User: What is the target, and where does the antibody sit?

Advisor: It is a DUF7344 domain-containing protein from Haloferacaceae. The site is a largely acidic surface, made of a loop and the neighbouring helices and strands.

User: Here are the sequences, numbered sequentially along each chain.

Target: MAAQGHSGTNRNRVQRVQDVLGDPRRRRVLRELADLPTEQVDFETLADRVAQTAPTDRERLASDLHHIHLPKLADLGVITYDAKHRTITHHTCRVADVLALASEALEHTR

Starting Fv: VH: QVQLQQSRAELARPGASVKMSCKASGYTFTNHRMQWVKQRPGQALEWIGYIILYNGYTKNNQKFKDKATLTADKSSSTAYMQLSSLTSDDSAVYYCARDNNGYDYWGQGTTLTVSS VL: DIVLTQSPAILSVTPGDSVSLSCRASQSVYRSLHWYQQRSHESPRLLITYASNLASGIPSRFSGNGSGTDFTLNINSVETEDFGMYFCQQSADAPVTFGGGTKLEIK

Advisor: All structures and effects here are computed predictions, assessed at the interface, and none is measured. Each round is compared with the reference, the best design so far.

User: Round one is light Ser32Arg. The serine hydrogen-bonds to target Asp42. What's this likely to do to binding?

Advisor: Likely diminish it greatly. No reliable pose emerges. Arginine suits the acidic surface in charge but is probably too bulky here. The start remains the reference.

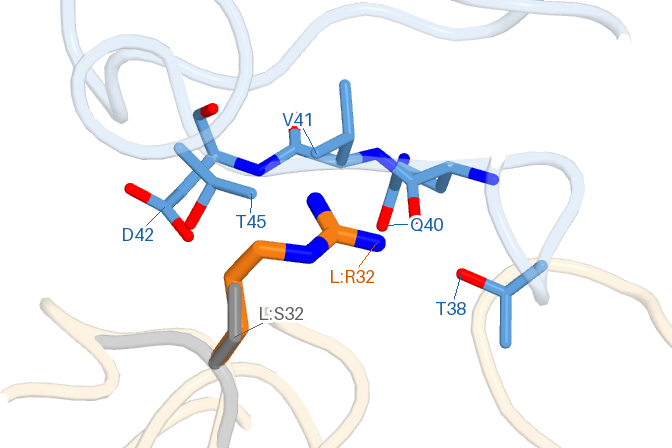
Light Ser32Arg overlaid on the reference pose near target Asp42 and Thr45, with the old side chain gray, the new orange and the target blue. These views use one predicted model apiece and draw its polar contacts as dashes; the discussion ignores those that don't recur across predictions.

User: Heavy Gln35 hydrogen-bonds to target Pro37's backbone. Categorise Gln35Glu: affinity-enhancing, affinity-reducing, or affinity-neutral.

Advisor: Predicted to be strongly affinity-reducing, so it is dropped. The pose becomes uncertain, probably because glutamate cannot donate a hydrogen bond to the backbone carbonyl.

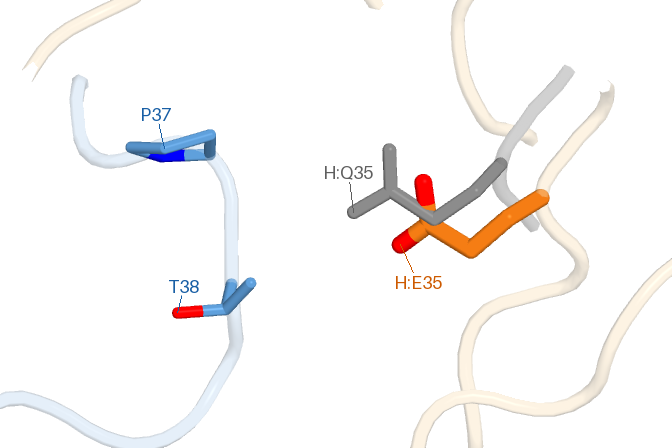
Heavy Gln35Glu beside target Pro37 and Thr38.

User: Heavy Tyr57 hydrogen-bonds to target Asp35. Could Tyr57His weaken the interaction?

Advisor: Unlikely; it should stay similar, and the reference stands. Histidine makes no lasting contact, so that bond seems dispensable.

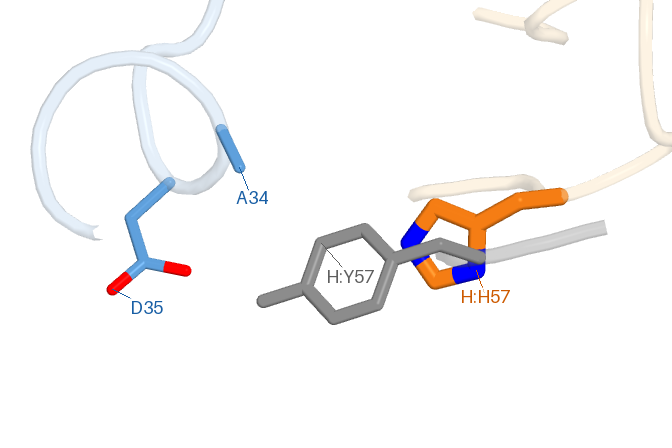
Heavy Tyr57His near target Ala34 and Asp35.

User: Heavy His32 bonds to target Glu39, and heavy Asn55 grazes target Thr92. Light Tyr30 lies against target Glu44, Thr45 and Asp48, bonding to the last. What are heavy His32Met, heavy Asn55Leu and light Tyr30Asn likely to do together?

Advisor: Likely diminish binding sharply, so none is kept. No dependable pose forms. Losing the histidine's bond or the tyrosine's ring could each contribute.

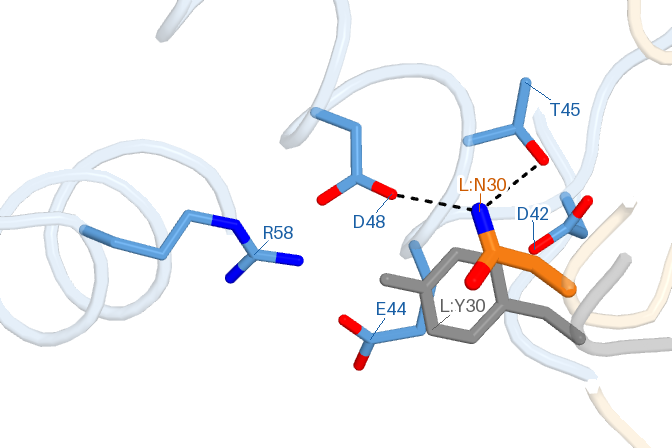
Light Tyr30Asn near target Glu44, Thr45 and Asp48.

User: Categorise heavy His32Asp, heavy Tyr50Lys and light Tyr30Arg together. Besides the contacts just described, heavy Tyr50 bonds to the backbone of target Ala34 and Leu36 and rests on Leu36 and Pro37.

Advisor: Predicted to be strongly affinity-reducing, and discarded. The pose is again unreliable. Aspartate may repel target Glu39, but two contacting rings disappear with it.

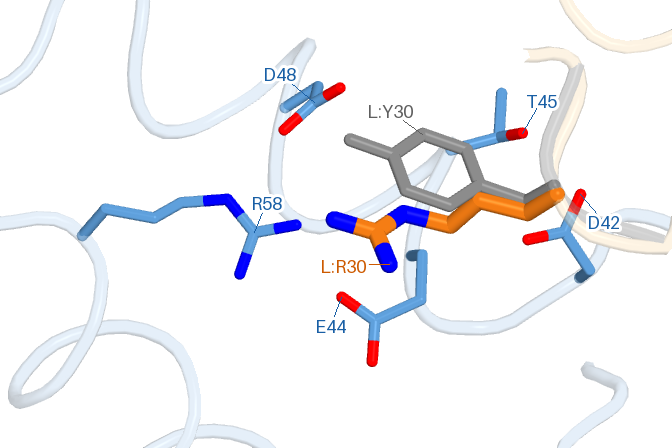
Light Tyr30Arg overlaid on the reference pose near target Glu44, Thr45 and Asp48.

User: Could light Tyr30Ile, Tyr50Glu and Asp93Asn weaken the interaction? Light Tyr30 bonds to target Asp48, light Tyr50 covers target Gln40 to Asp42 with backbone bonds, and light Asp93 salt-bridges target Arg49.

Advisor: Yes, they likely weaken it, and are dropped. Isoleucine loses target Asp48, glutamate sits near the like-charged Asp42, and asparagine only hydrogen-bonds to Arg49. Lost ring contacts and repulsion are plausible causes.

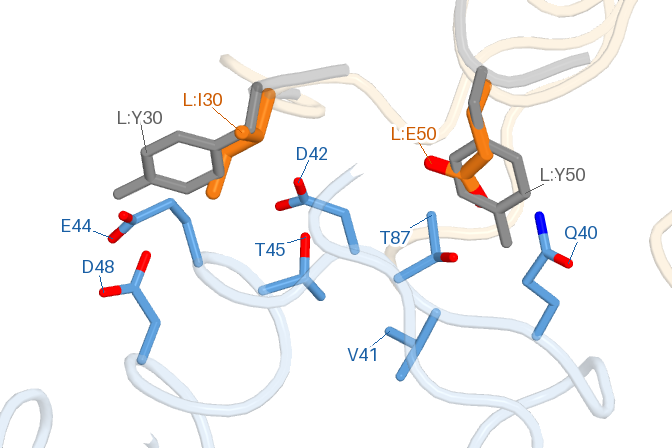
Light Tyr30Ile and Tyr50Glu near target Asp42, Glu44 and Thr45.

User: What's heavy His32Asn alone likely to do, given the histidine's bond to target Glu39?

Advisor: Likely diminish binding, so histidine stays. Asparagine only brushes the glutamate, probably being too short to bond.

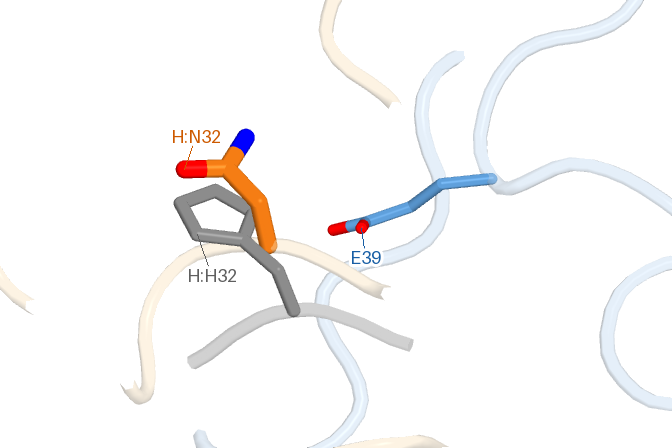
Heavy His32Asn beside target Glu39.

User: Heavy Asn100 hardly reaches target Glu39. Categorise Asn100His.

Advisor: Affinity-enhancing, by prediction, and it becomes the reference. Histidine hydrogen-bonds to that glutamate, and its longer reach may explain the gain.

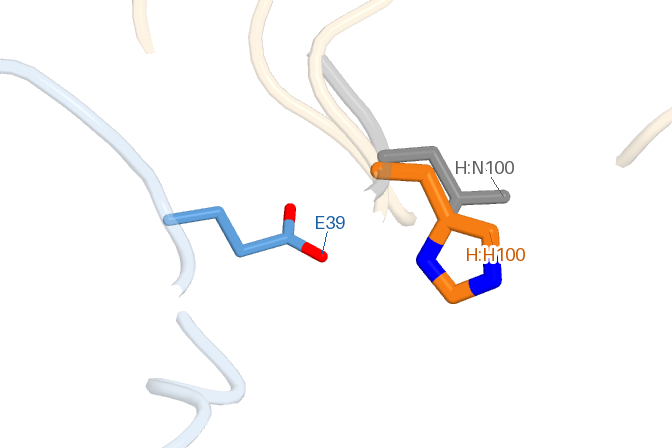
Heavy Asn100His beside target Glu39.

User: Heavy Asp99 lies against target Thr38 and Glu39, bonding to the latter's backbone. Could Asp99Val weaken the interaction?

Advisor: Unlikely; it should stay similar, leaving the reference unchanged. Valine keeps no stable contact, but heavy Arg33 gains bonds to those target residues, perhaps compensating.

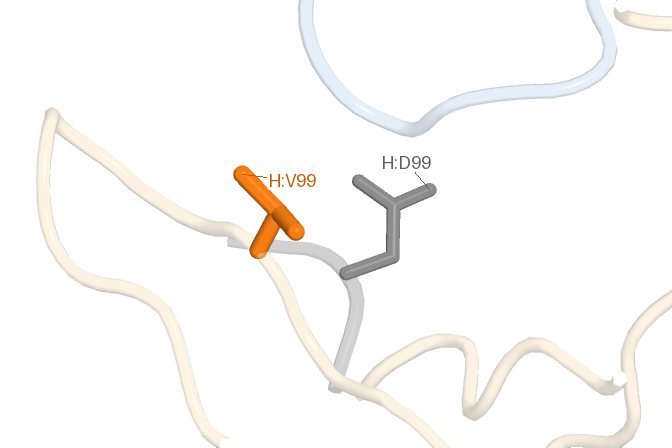
Heavy Asp99Val, with the old binder overlaid on the new pose.

User: Light Val29 skims target Asp42 and Thr45, and light Ala94 skims target Pro37. What are Val29Thr and Ala94Pro likely to do?

Advisor: Likely nothing, and neither is kept. Threonine makes no regular contact. Proline settles against target Leu36 and Pro37, possibly offset by lost bonds to target Asp42 and Arg49.

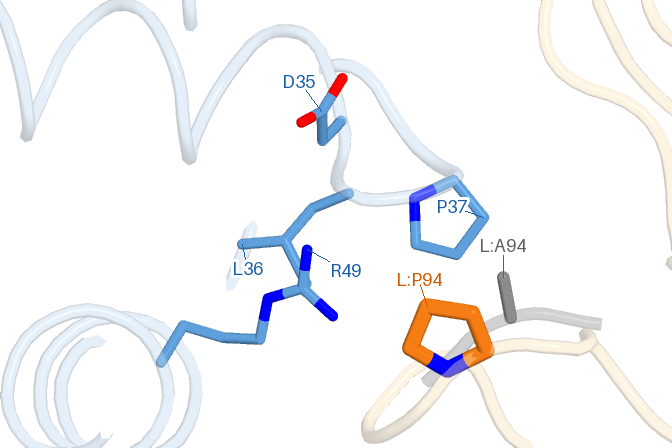
Light Ala94Pro near target Leu36 and Pro37.

User: Heavy Ile52 rests on target Thr92, and heavy Asp99 on target Thr38 and Glu39. Categorise Ile52Val with Asp99Val.

Advisor: Predicted affinity-neutral, so the reference holds. Heavy Val52 only grazes target Thr92 and Cys93, and heavy Arg33 again bonds where the aspartate was. Both positions seem tolerant.

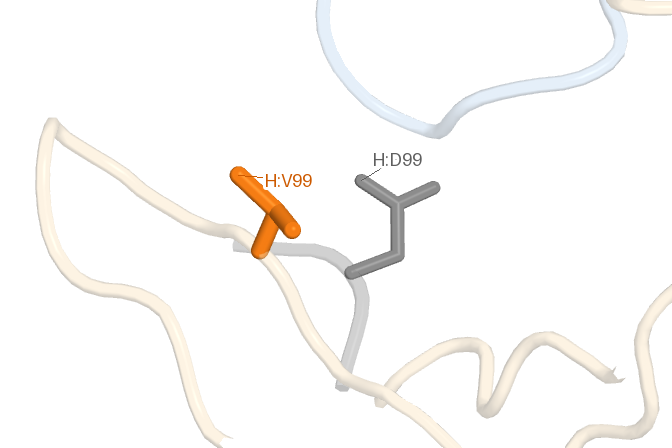
Heavy Asp99Val, with the earlier binder superimposed on the new pose.

User: Could heavy Ile52Thr with light Tyr50His weaken the interaction? The isoleucine meets target Thr92, and the tyrosine covers target Gln40 to Asp42 and Thr87.

Advisor: Unlikely; they should strengthen it, and both enter the reference. Threonine keeps its contact, while histidine covers the same patch and bonds to target Gln40 in place of the backbone. Both may suit these polar surroundings, though neither is tested alone.

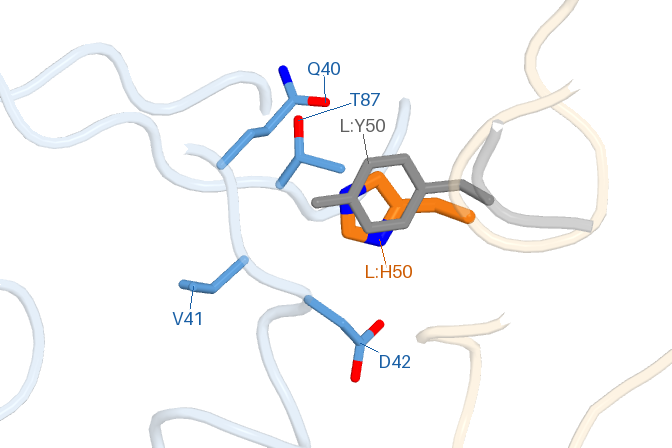
Light Tyr50His against target Gln40, Val41, Asp42 and Thr87.

User: Heavy Asn31 brushes target Glu39 and Cys93. What's Asn31Asp likely to do?

Advisor: Likely nothing, so the reference stands. Aspartate is equally peripheral, which probably makes its charge harmless.

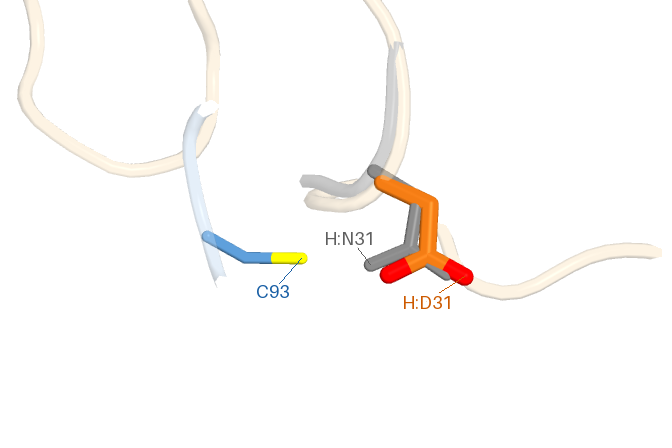
Heavy Asn31Asp near target Cys93.

User: Light Asp93 now only skims target Pro37. Categorise Asp93Ser.

Advisor: Expected to be affinity-neutral, and not kept. Serine makes the same faint contact, and there is no longer a salt bridge to lose.

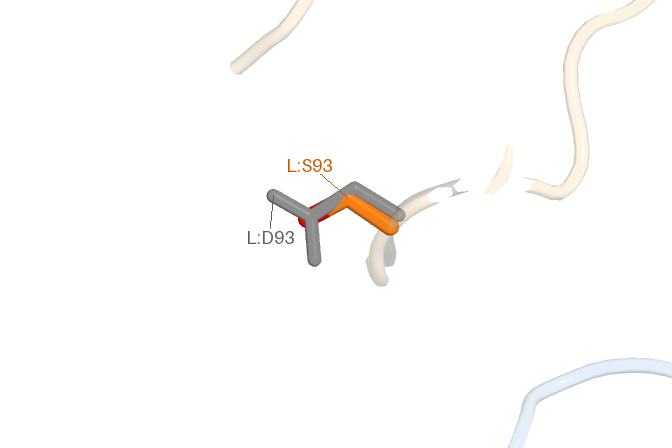
Light Asp93Ser, with no target residue close enough to draw.

User: Could heavy Asn31Asp with light Ser32Gly and Asn53Gln weaken the interaction? Heavy Asn31 is peripheral, light Ser32 now bonds to target Thr45, and light Asn53 touches target His85.

Advisor: Unlikely; they should strengthen it, and all three join the reference. Aspartate stays peripheral, glycine grazes target Asp42, and glutamine still touches target His85. Asn31Asp was neutral alone, which points to the light edits, but the contacts don't explain the gain.

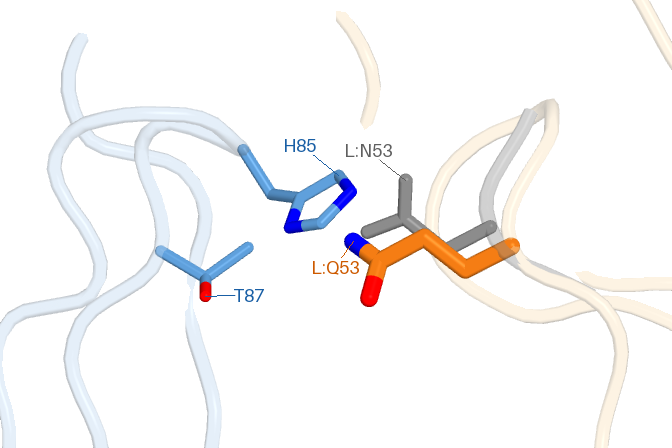
Light Asn53Gln near target His85 and Thr87.

User: What are light Tyr30Ala, Gly32Ser and His50Tyr likely to do? The tyrosine spans target Glu44, Thr45 and Asp48, the glycine grazes Asp42, and the histidine bonds to Gln40.

Advisor: Likely diminish binding greatly, so all are dropped. Serine and tyrosine regain their earlier bonds, but alanine touches only target Glu44. The missing ring is the main suspect, though undoing two edits from improved designs may contribute.

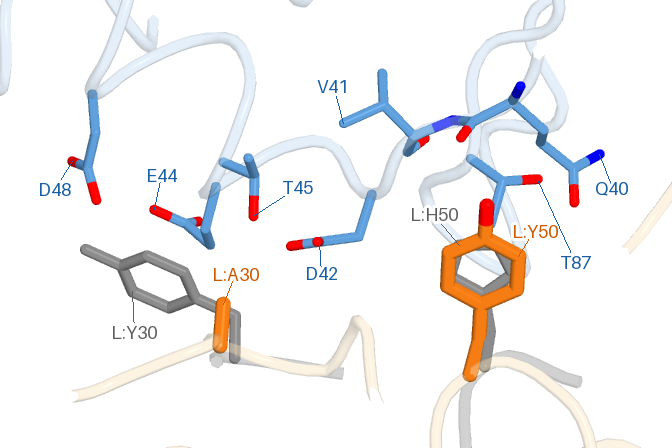
Light His50Tyr and Tyr30Ala near target Gln40, Asp42, Glu44 and Asp48.

User: Heavy Arg98 has no consistent target contact. Categorise Arg98Tyr.

Advisor: Predicted affinity-reducing, and not kept. Tyrosine makes no steady contact either, but heavy Asn101 loses target Gln40 and heavy Tyr57 loses its bond to Asp35. The arginine may support the shape of its loop.

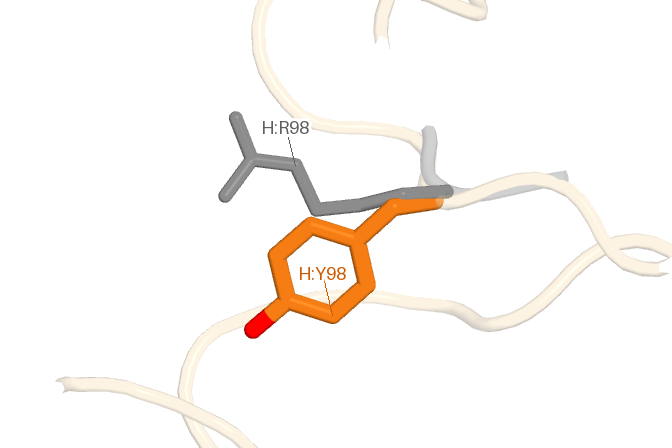
Heavy Arg98Tyr, with no target residue close enough to draw.

User: Which design is best overall?

Advisor: The one carrying heavy Asn31Asp, Ile52Thr and Asn100His with light Ser32Gly, Tyr50His and Asn53Gln. It is predicted to bind far better than the start, with a confidently modelled interface.

Final Fv: VH: QVQLQQSRAELARPGASVKMSCKASGYTFTDHRMQWVKQRPGQALEWIGYITLYNGYTKNNQKFKDKATLTADKSSSTAYMQLSSLTSDDSAVYYCARDHNGYDYWGQGTTLTVSS VL: DIVLTQSPAILSVTPGDSVSLSCRASQSVYRGLHWYQQRSHESPRLLITHASQLASGIPSRFSGNGSGTDFTLNINSVETEDFGMYFCQQSADAPVTFGGGTKLEIK

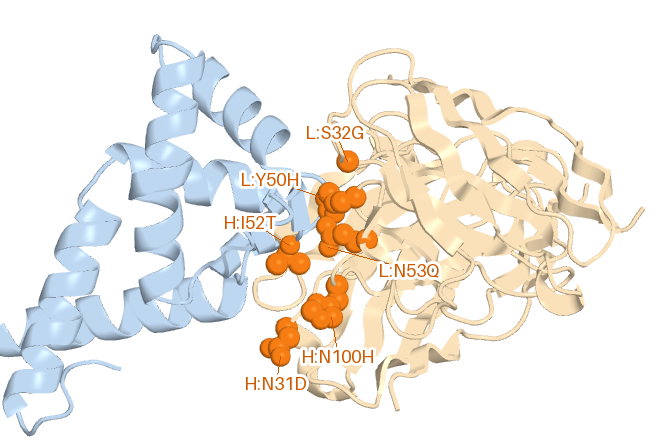
The final complex, with the target pale blue, the binder pale orange and the changed side chains as orange spheres.

User: What does this target want from a binder?

Advisor: The predictions favor hydrogen-bond donors around the target's Leu36 to Glu39 loop: heavy His32 for Glu39, and heavy Arg33, Gln35 and Tyr50 for the backbone. Histidine at heavy 100 also helps, although its bond to Glu39 is not among the final design's main contacts.

On the light chain, they favor a small residue at 32, histidine at 50 over target Gln40 to Asp42, and tyrosine at 30 across target Glu44, Thr45 and Asp48. Every design lacking that tyrosine fares worse, though each carries other edits. Heavy 31, 52, 57 and 99 and light 93 accept the replacements tried.

The predictions argue against bulk at light 32, an acid at heavy 35, replacing heavy His32 or Arg98, and probably an acid at light 50.